Fitting a Helical Minibinder to the Loops of CheD

A binder for this site must cover greasy side chains while also satisfying exposed backbone groups and nearby charges, since a polar group that loses its water needs a new partner. The target is CheD, a probable chemoreceptor glutamine deamidase from Erysipelotrichaceae, and the site consists mostly of loops. All structures and binding effects described here are predictions from modelled interfaces, not measurements.

Target sequence: MKEVVARPGELVIAQQDGIITSYALGSSLGICLYDKEKRVGGYVNSILPENPGAQQNAKYVGDAVMMLYHAMQRYAVHDHQLYAKIIGGAKLFLLPDEDRSKEVGRANIQAAYAALTRLHIPIEGEDVGDMYGRTLHFHIETGIVYIETGNRYVYHI

Starting binder, 72 residues: SSDEEKREKVRQLIQTLKNLAKKAKDNGNEQAAARLEEMVIILELMLKHSDDLDIVVSIAEQIAKEVEKMLS

Computed backbone of the complex, before any changes:
């Protein structure tokens, strides 16, 4: 099996028996898109929710979802249903204000919901929030995402 | 200015984190390298785009404490 490591902010596409690995997601959000029929998957690890600038940047969740969606179209037949899984968005950094509902992890999760909903991409699995880091392995052959936490606990979505 | 002092302190932390990430990667510690790279990107983006440096400093201080835990 061919393993590819996705760095933070990096967009990766893999096919067939590929495995995409993303290490140590904290408040960042891992976004998986999957074409079940073609066995093509795309992944990005995005860092902040909204791009304040004009130029697209995959380090921002909203841009990353759009960039990933378009990248998948070049690898998959158009009109195929894509499915999403989202991982991460842990509450590791608090914004210095009285309303903690806008901490970085939660904001990333909300940005992904908004972007995926706008594209009509259903979320088939999610493992988001809480207060711990995650490492994931996205297996393209099956669409399964394996997740491990800091105490070597392994599970899947 | 006080703002420039805050920016320079954050830039120094960013450089320290970059050096630590490179060292972790060179030693084959992919998990530590990825954590440190995420911290660098958060600070760089916030420093570039934030109008409120106190927010950036607060995040930087939290990051510095997390790095101290990683090193101990």
């Amino acid at each position: 099996m061919k393993e590819v490591v996705a760095r933070p902010g990096e967009l990766v596409i893999a096919q067939q028996d590929g495995i995409i690995t993303s290490y140590a997601l904290g408040s960042s959000l891992g976004i998986c898109l999957y074409d079940k029929e073609k066995r093509v998957g795309g992944y990005v690890n995005s860092i902040l929710p909204e791009n304040p600038g004009a130029q697209q940047n995959a380090k921002y969740v909203g841009d990353a979802v759009m960039m990933l969606y378009h990248a998948m179209q070049r690898y998959a037949v158009h009109d195929h249903q894509l499915y999403a899984k989202i991982i991460g968005g842990a509450k590791l950094f608090l914004l210095p204000d009285e309303d903690r509902s806008k901490e970085v992890g939660r904001a990333n999760i909300q940005a992904a919901y908004a972007a995926l909903t706008r594209l009509h991409i259903p979320i088939e699995g999610e493992d988001v929030g809480d207060m711990y880091g995650r490492t994931l392995h996205f297996h393209i052959e099956t669409g399964i995402v394996y997740i491990e936490t800091g105490n070597r606990y392994v599970y899947h979505i | 200015s006080s703002d420039e002092e805050k920016r320079e302190k954050v830039r120094q932390l960013i450089q320290t984190l970059k050096n630590l990430a490179k060292k972790a990667k060179d030693n084959g510690n992919e998990q530590a390298a990825a954590r440190l790279e995420e911290m660098v990107i958060i600070l760089e983006l916030m420093l570039k785009h934030s109008d409120d440096l106190d927010i950036v400093v607060s995040i930087a201080e939290q990051i510095a404490k997390e790095v101290e835990k990683m090193l101990s």

The binder's second helix runs along the target's Tyr23, Gly26 to Ser28, Ile47 and Leu48, while its third helix meets the target's Phe93. Each step alters the baseline, the best design so far, which is initially the starting binder.

The first step, I59F, has a negative predicted binding outlook. The binder's Ile59, in the third helix, rests against the target's Phe93. Phenylalanine is also hydrophobic, but the variant cannot be placed reliably on the target, perhaps because a broad ring does not fit the space. Ile59 stays.

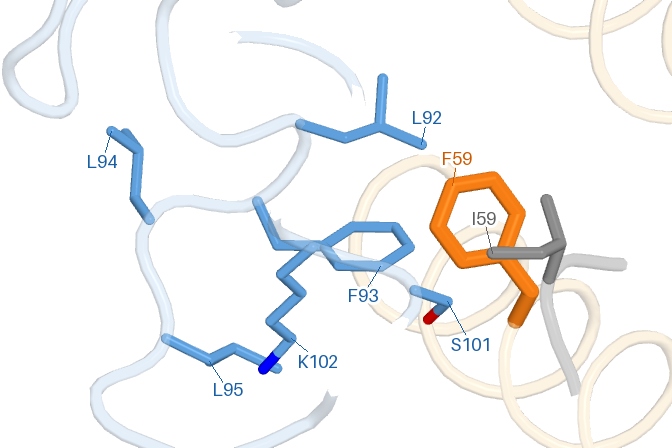
I59F near the target's Phe93, Leu94 and Leu95, with the old side chain gray, the new one orange and target residues blue. Throughout, dashed lines are the polar contacts of just the one model drawn; only those that persist from model to model count as bonds in the text.

In the next step, L45Q lowers predicted binding. The binder's Leu45, in the second helix, touches the target's Leu48 and Lys59, and with glutamine the model finds no dependable arrangement. The neutral amide may give up nonpolar contact without earning enough in return. The baseline is unchanged.

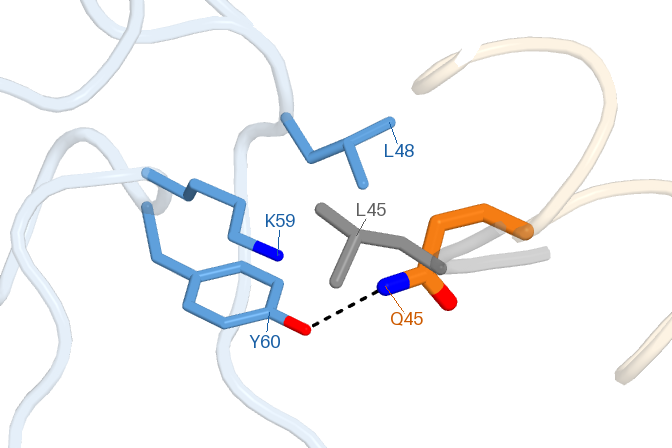
L45Q beside the target's Leu48, Lys59 and Tyr60.

In terms of predicted binding, E38Y is a setback from the baseline. The binder's Glu38, midway along the second helix, hydrogen bonds to the backbone of the target's Gly26, Ser27 and Ser28, and to the Ser27 side chain. A compact carboxylate can accept bonds from neighbouring backbone NH groups in a way that a bulky phenol probably cannot. The variant's placement is uncertain, and Glu38 remains.

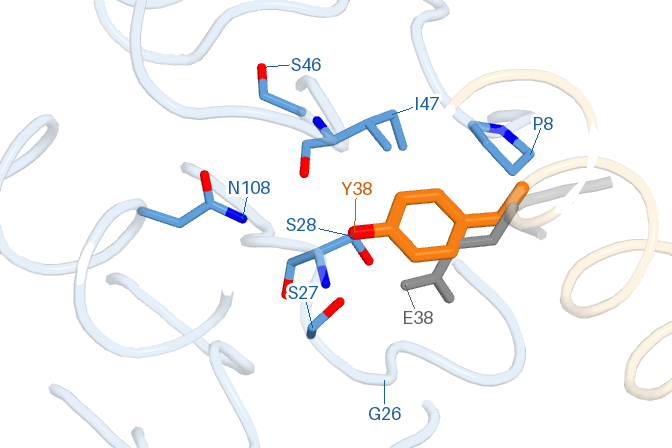
E38Y laid onto the earlier design's pose, near the target's Gly26, Ser27 and Ser28.

For E30K+S50N+E66R, the predicted outlook is strongly positive. The binder's Lys30 touches the target's Tyr23 as the glutamate did, and its loop residue 50 has no lasting contact in either form. Arg66 reaches from the third helix to the target's Leu92, lying against it and hydrogen bonding to its backbone, where Glu66 had no stable partner. Elsewhere the binder's Met46, His49 and Ile55 gain contacts with the target's Leu48, Tyr60 and Lys102, respectively. Arginine's long donor side chain is a plausible contributor, but its effect is not isolated. All three replacements enter the baseline.

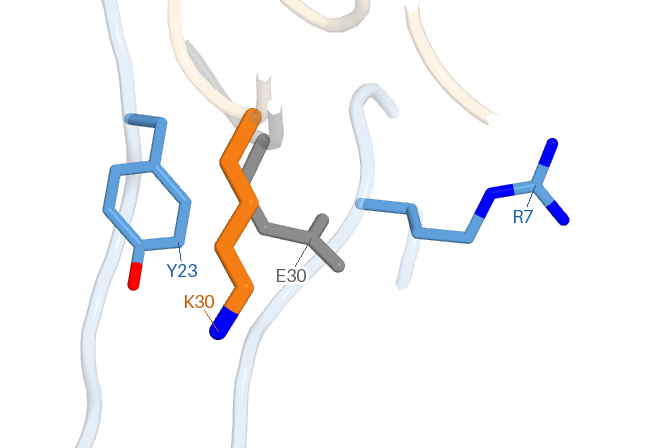
E30K beside the target's Arg7 and Tyr23.

With E37Q+L45V+Q62D, predicted binding falls sharply. In the baseline, the binder's Glu37 forms a salt bridge with the target's Arg7, its Leu45 touches the target's Leu48, Lys59 and Tyr60, and its Gln62 hydrogen bonds to the target's Leu94 backbone. The replacements remove a charge and shorten two side chains, and no trustworthy complex emerges. Any of them could be responsible, and none is kept.

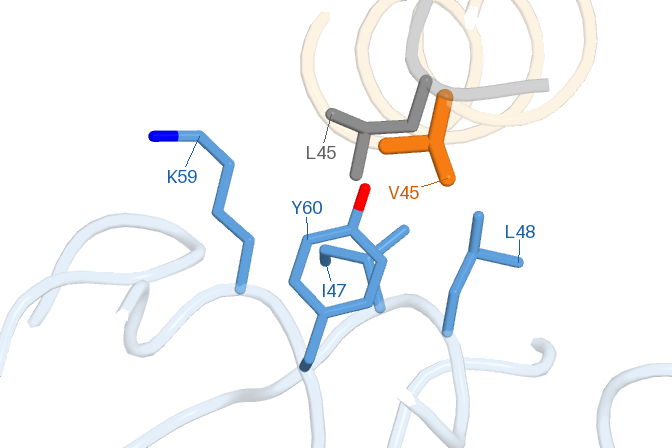
L45V laid onto the earlier design's pose, near the target's Ile47, Leu48, Lys59 and Tyr60.

Measured against the baseline by prediction alone, I55A binds less well. The binder's Ile55, early in the third helix, lies against the target's Asp99 and Lys102, whereas alanine holds no consistent contact. The binder's Glu37 and Ile42 also lose touch with the target's Pro8 and Phe93, respectively. Bulk at position 55 may therefore help seat the whole binder, and isoleucine stays.

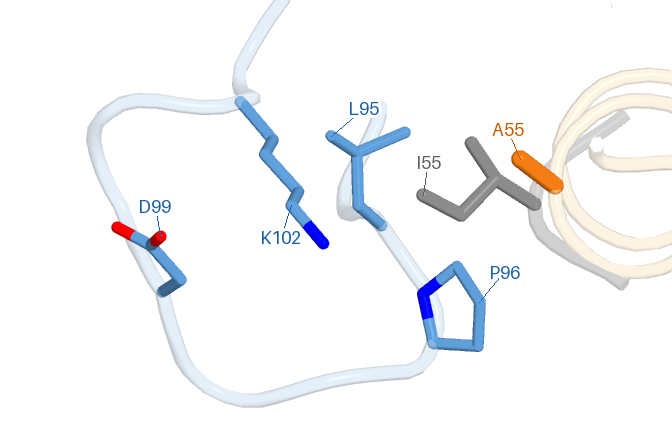
I55A near the target's Leu95, Pro96, Asp99 and Lys102.

The computed binding outlook for I41V is strongly negative. The binder's Ile41, in the second helix, fits among the target's Pro8, Ile47 and Lys59. Valine, one carbon smaller, no longer reaches Pro8. Farther along, the binder's Met46 loses the target's Leu48, and its His49 loses both contact and hydrogen bond with the target's Tyr60. A small change in fit seems to disturb much of the helix, so Ile41 is retained.

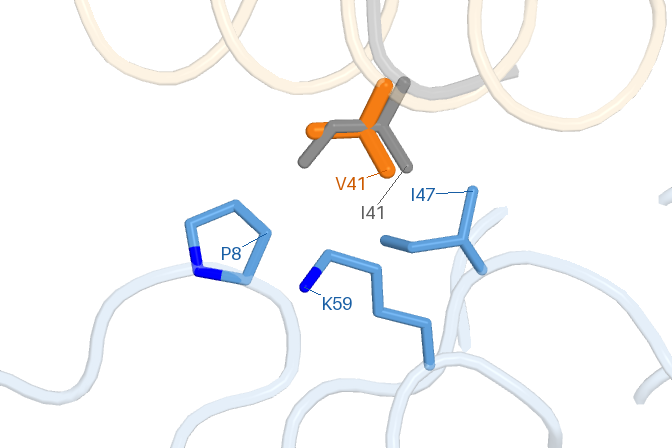
I41V among the target's Pro8, Ile47 and Lys59.

Next, Q31Y raises predicted binding. The binder's Gln31, near the start of the second helix, hydrogen bonds to the target's Thr135, while tyrosine instead lies against the target's Ala24. The binder's Glu38 also loses its bond to the target's Ser27 side chain. Covering a small nonpolar patch with a ring may be worth more than these polar contacts. Tyr31 joins the baseline.

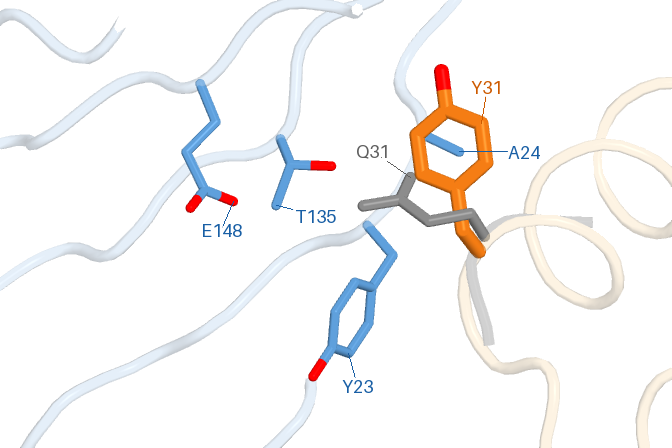
Q31Y near the target's Tyr23, Ala24 and Thr135.

For binding, K30M+I42L+Q62M is predicted to fall behind the baseline. The binder's Met30 preserves contact with the target's Tyr23. Its Leu42 keeps the target's Ile47 and Phe93 and adds Leu48 and Val104. Its Met62 still touches the target's Phe93 but cannot make glutamine's hydrogen bond to the Leu94 backbone. That loss may outweigh the wider hydrophobic contact, although the effects cannot be separated. The set is dropped.

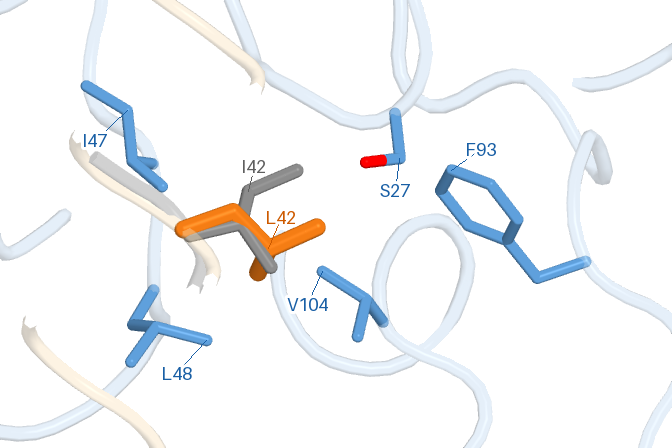
I42L among the target's Ile47, Leu48, Phe93 and Val104.

K30A+R35S+I55L has a neutral predicted outlook. The binder's Ala30 still meets the target's Tyr23, and its residue 35 only grazes the target's Ala24, whether arginine or serine. Its Leu55 touches the target's Leu95 and Lys102, where isoleucine in this baseline touches Leu95 and Asp99. Leucine appears to supply the bulk that alanine lacked there. With no gain, the baseline stands.

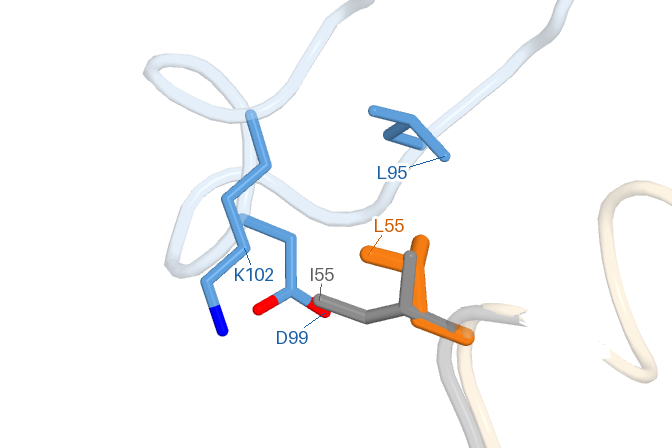
I55L near the target's Leu95, Asp99 and Lys102.

Here Y31D greatly lowers predicted binding. The binder loses the ring that covers the target's Ala24, and its position on the target becomes uncertain. A short, charged aspartate is probably a poor match for that nonpolar patch. Tyr31 stays.

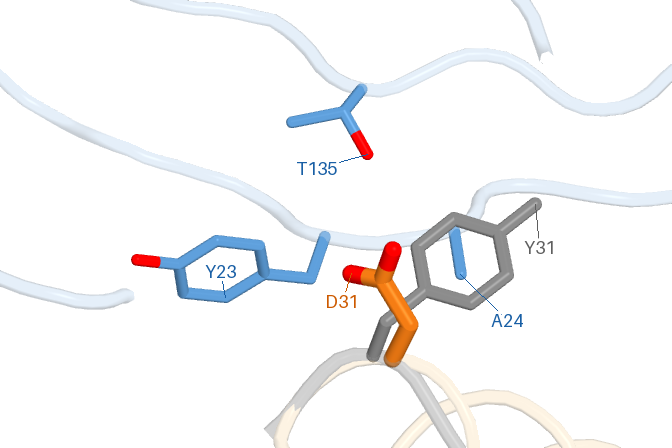
Y31D near the target's Tyr23, Ala24 and Thr135.

In terms of modelled binding, I59V+Q62R+R66M is a large retreat from the baseline. All three positions lie in the binder's third helix, where Ile59 and Gln62 touch the target's Phe93, and Gln62 and Arg66 bond to the backbone of the target's Leu94 and Leu92, respectively. Valine is smaller, arginine is longer than glutamine, and methionine has no side-chain donor. These changes may together undo the helix's grip, as no reliable complex is found. The set is discarded.

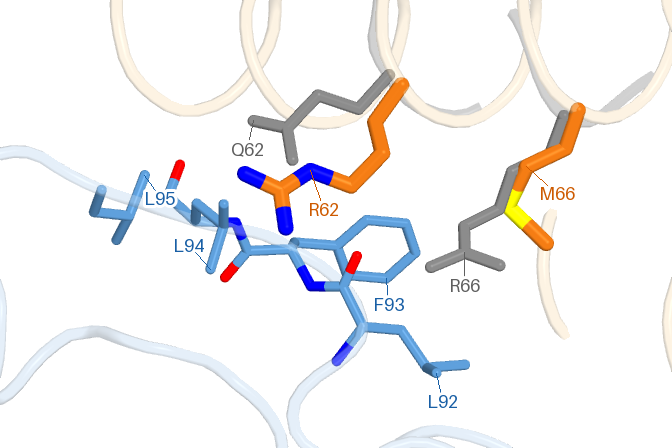
Q62R and R66M laid onto the earlier design's pose, beside the target's Leu92 to Leu95.

The predicted outlook for E38R is strongly negative. The binder's Glu38 bonds to the target's Gly26 to Ser28 backbone and, in this baseline, to the Ser28 side chain. Arginine presumably brings hydrogen bond donors to a loop that needs an acceptor. The variant has no well-defined placement, and glutamate is kept.

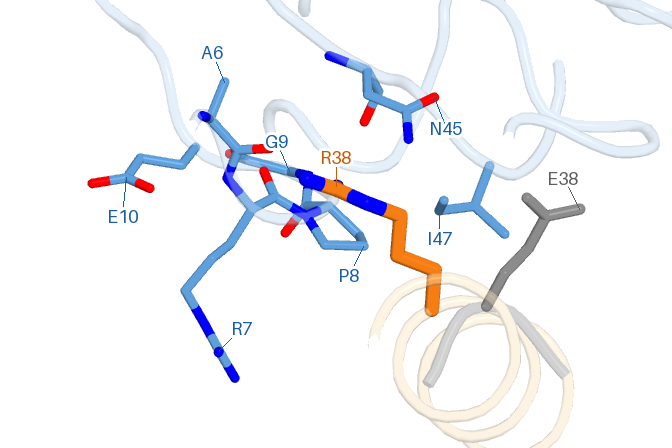
E38R laid onto the earlier design's pose, near the target's Arg7, Pro8, Glu10 and Ile47.

In the following step, K25A+A34L+Q62Y markedly weakens predicted binding. Removing Lys25 from the binder's first helix should ease repulsion from the target's Arg7. However, the binder's Ala34 already touches the target's Tyr23, so leucine may crowd it, and tyrosine at 62 replaces the amide bonded to the target's Leu94 backbone. The model settles on no convincing complex, leaving the cause unresolved and the baseline unchanged.

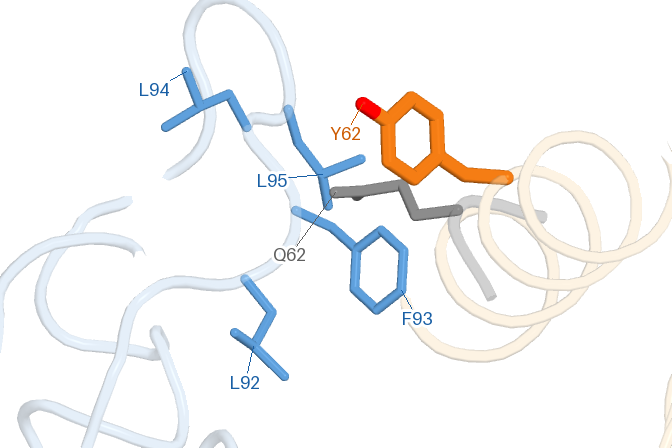
Q62Y beside the target's Leu92, Phe93, Leu94 and Leu95.

K30L+I41L+Q62S is expected to bind far less well than the baseline. The binder's Leu30 maintains contact with the target's Tyr23, and its Ser62 preserves both the Phe93 contact and the Leu94 backbone bond on the target. Its Leu41 keeps the target's Pro8 and Ile47 but loses Lys59. The binder's Leu45 gains the target's Ile47, while its Glu37 loses the salt bridge to the target's Arg7. Together with I41V, this suggests that shape matters at position 41, though leucine is not tested alone. The set is rejected.

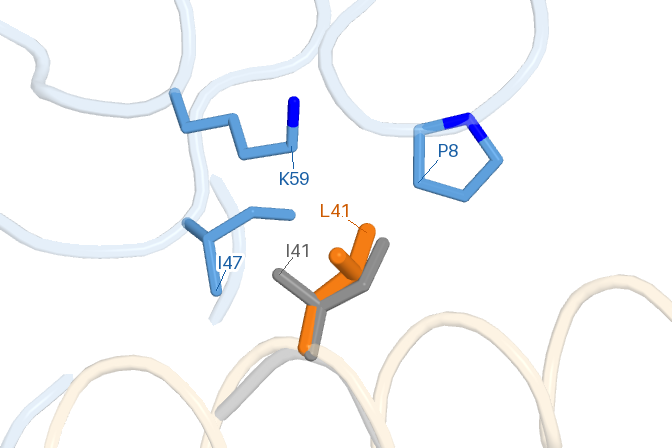
I41L among the target's Pro8, Ile47 and Lys59.

For K30W+Q62V+R66M, the computed outlook is strongly negative. Tryptophan puts a large ring where the binder's Lys30 meets the target's Tyr23, while valine and methionine remove the side-chain groups that bond to the target's Leu94 and Leu92 backbone. Either crowding or lost bonds could explain why the variant cannot be positioned with confidence. Nothing is carried forward.

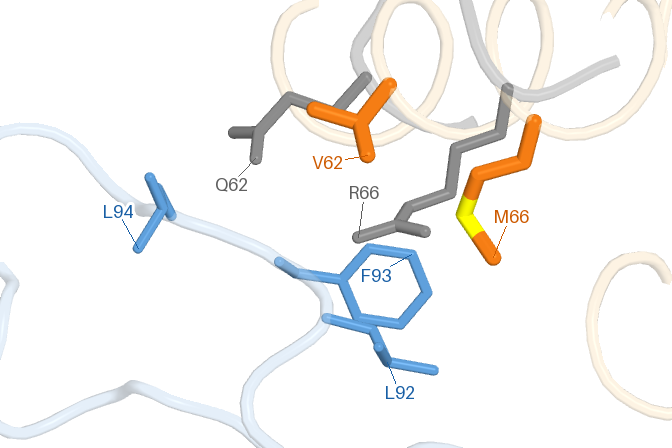
Q62V and R66M beside the target's Leu92, Phe93 and Leu94.

Here E38L sharply reduces predicted binding, and no dependable complex results. Leucine is close to glutamate in size but offers no hydrogen bonds to the target's Gly26 to Ser28 loop. Since aromatic, basic and aliphatic replacements all do worse, the loop probably favors the carboxylate itself. The binder keeps Glu38.

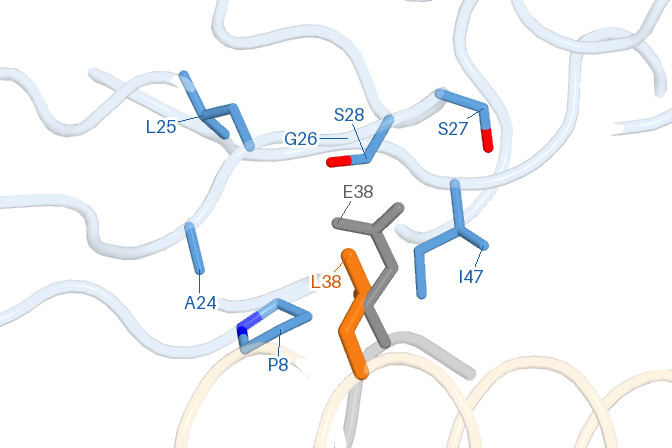
E38L near the target's Leu25, Gly26, Ser27 and Ser28.

In terms of predicted binding, L45E is an improvement over the baseline. The binder's Glu45 still touches the target's Leu48 and Tyr60 and adds a hydrogen bond to Tyr60, though it loses direct contact with Lys59. The binder's Tyr31 also gains the target's Tyr23 and Thr135, and its Glu38 gains the target's Ile47. Glutamate's carbon stem may preserve packing while its tip accepts the bond. Glutamine's poorer result hints that the charge matters, perhaps because Lys59 is near, but that test used an earlier baseline and no salt bridge appears. Glu45 is adopted.

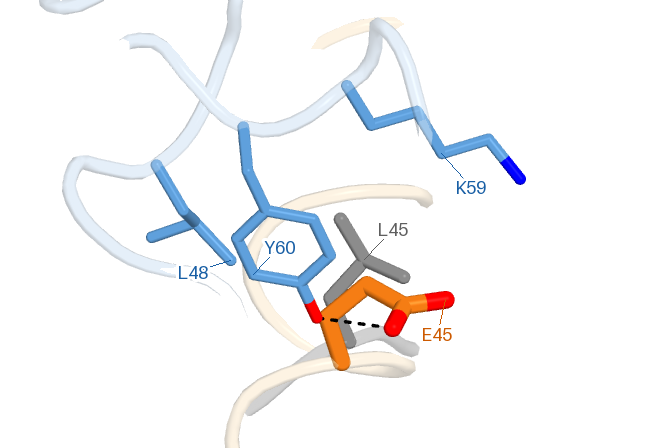
L45E beside the target's Leu48, Lys59 and Tyr60.

A33Q+I42L+H49Y has a positive predicted outlook. The binder's Gln33 just brushes the target's Arg7, where alanine had no lasting contact. Its Leu42 reaches the target's Ile47, Leu48, Phe93 and Val104, whereas isoleucine in this baseline touches only Ile47. Its Tyr49 extends histidine's contact with the target's Pro52 to Gly53. The binder's Ala34 and Glu38 gain the target's Pro8, while the contacts that Tyr31 and Glu38 acquired in the previous step fade. Broader nonpolar coverage may explain the gain, but I42L also belonged to a losing set and cannot take the credit alone. All three are kept.

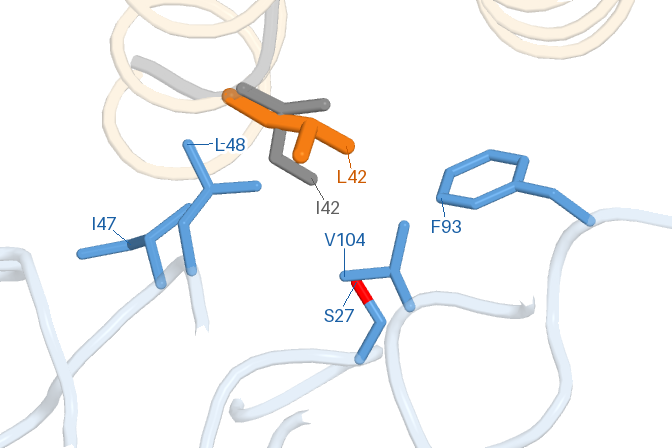
I42L surrounded by the target's Ile47, Leu48, Phe93 and Val104.

The best design overall carries E30K+Q31Y+A33Q+I42L+L45E+H49Y+S50N+E66R. Its interface is modelled with confidence, and it is predicted to bind far better than the starting binder.

Final binder: SSDEEKREKVRQLIQTLKNLAKKAKDNGNKYAQARLEEMVILLEEMLKYNDDLDIVVSIAEQIAKRVEKMLS

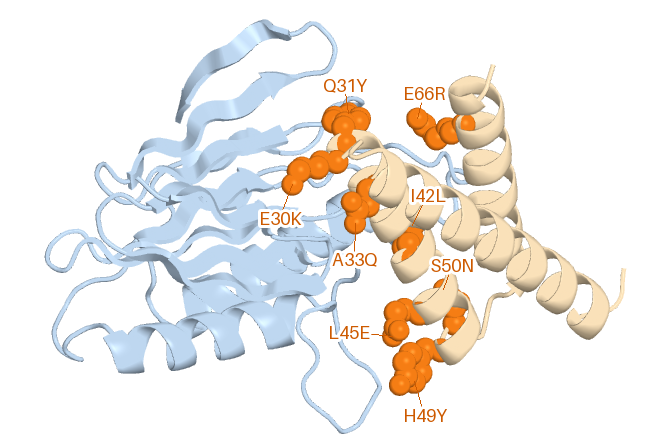
The whole final complex, with the target pale blue, the binder pale orange and the side chains that differ from the start as orange spheres.

For this target, the predictions favor a second helix that combines specific polar contacts with close packing. The best-supported binder residues are Glu38, bonded to the target's Gly26 to Ser28 backbone, and Ile41, fitted among the target's Pro8, Ile47 and Lys59. Tyrosine at binder position 31 suits the target's Ala24, and glutamate at 45 suits its Tyr60. The binder's Glu37, paired with the target's Arg7, and its Leu42 and Tyr49 belong to the favored design but are tested only in combinations.

On the third helix, the predictions favor a sizeable aliphatic side chain at 55 and isoleucine at 59 against the target's Phe93. With less certainty, they also favor Gln62 and Arg66 as partners for the target's Leu94 and Leu92 backbone. They argue against removing the carboxylate at binder position 38, shrinking 41 or 55, enlarging 59 to phenylalanine, or placing aspartate at 31 or glutamine at 45.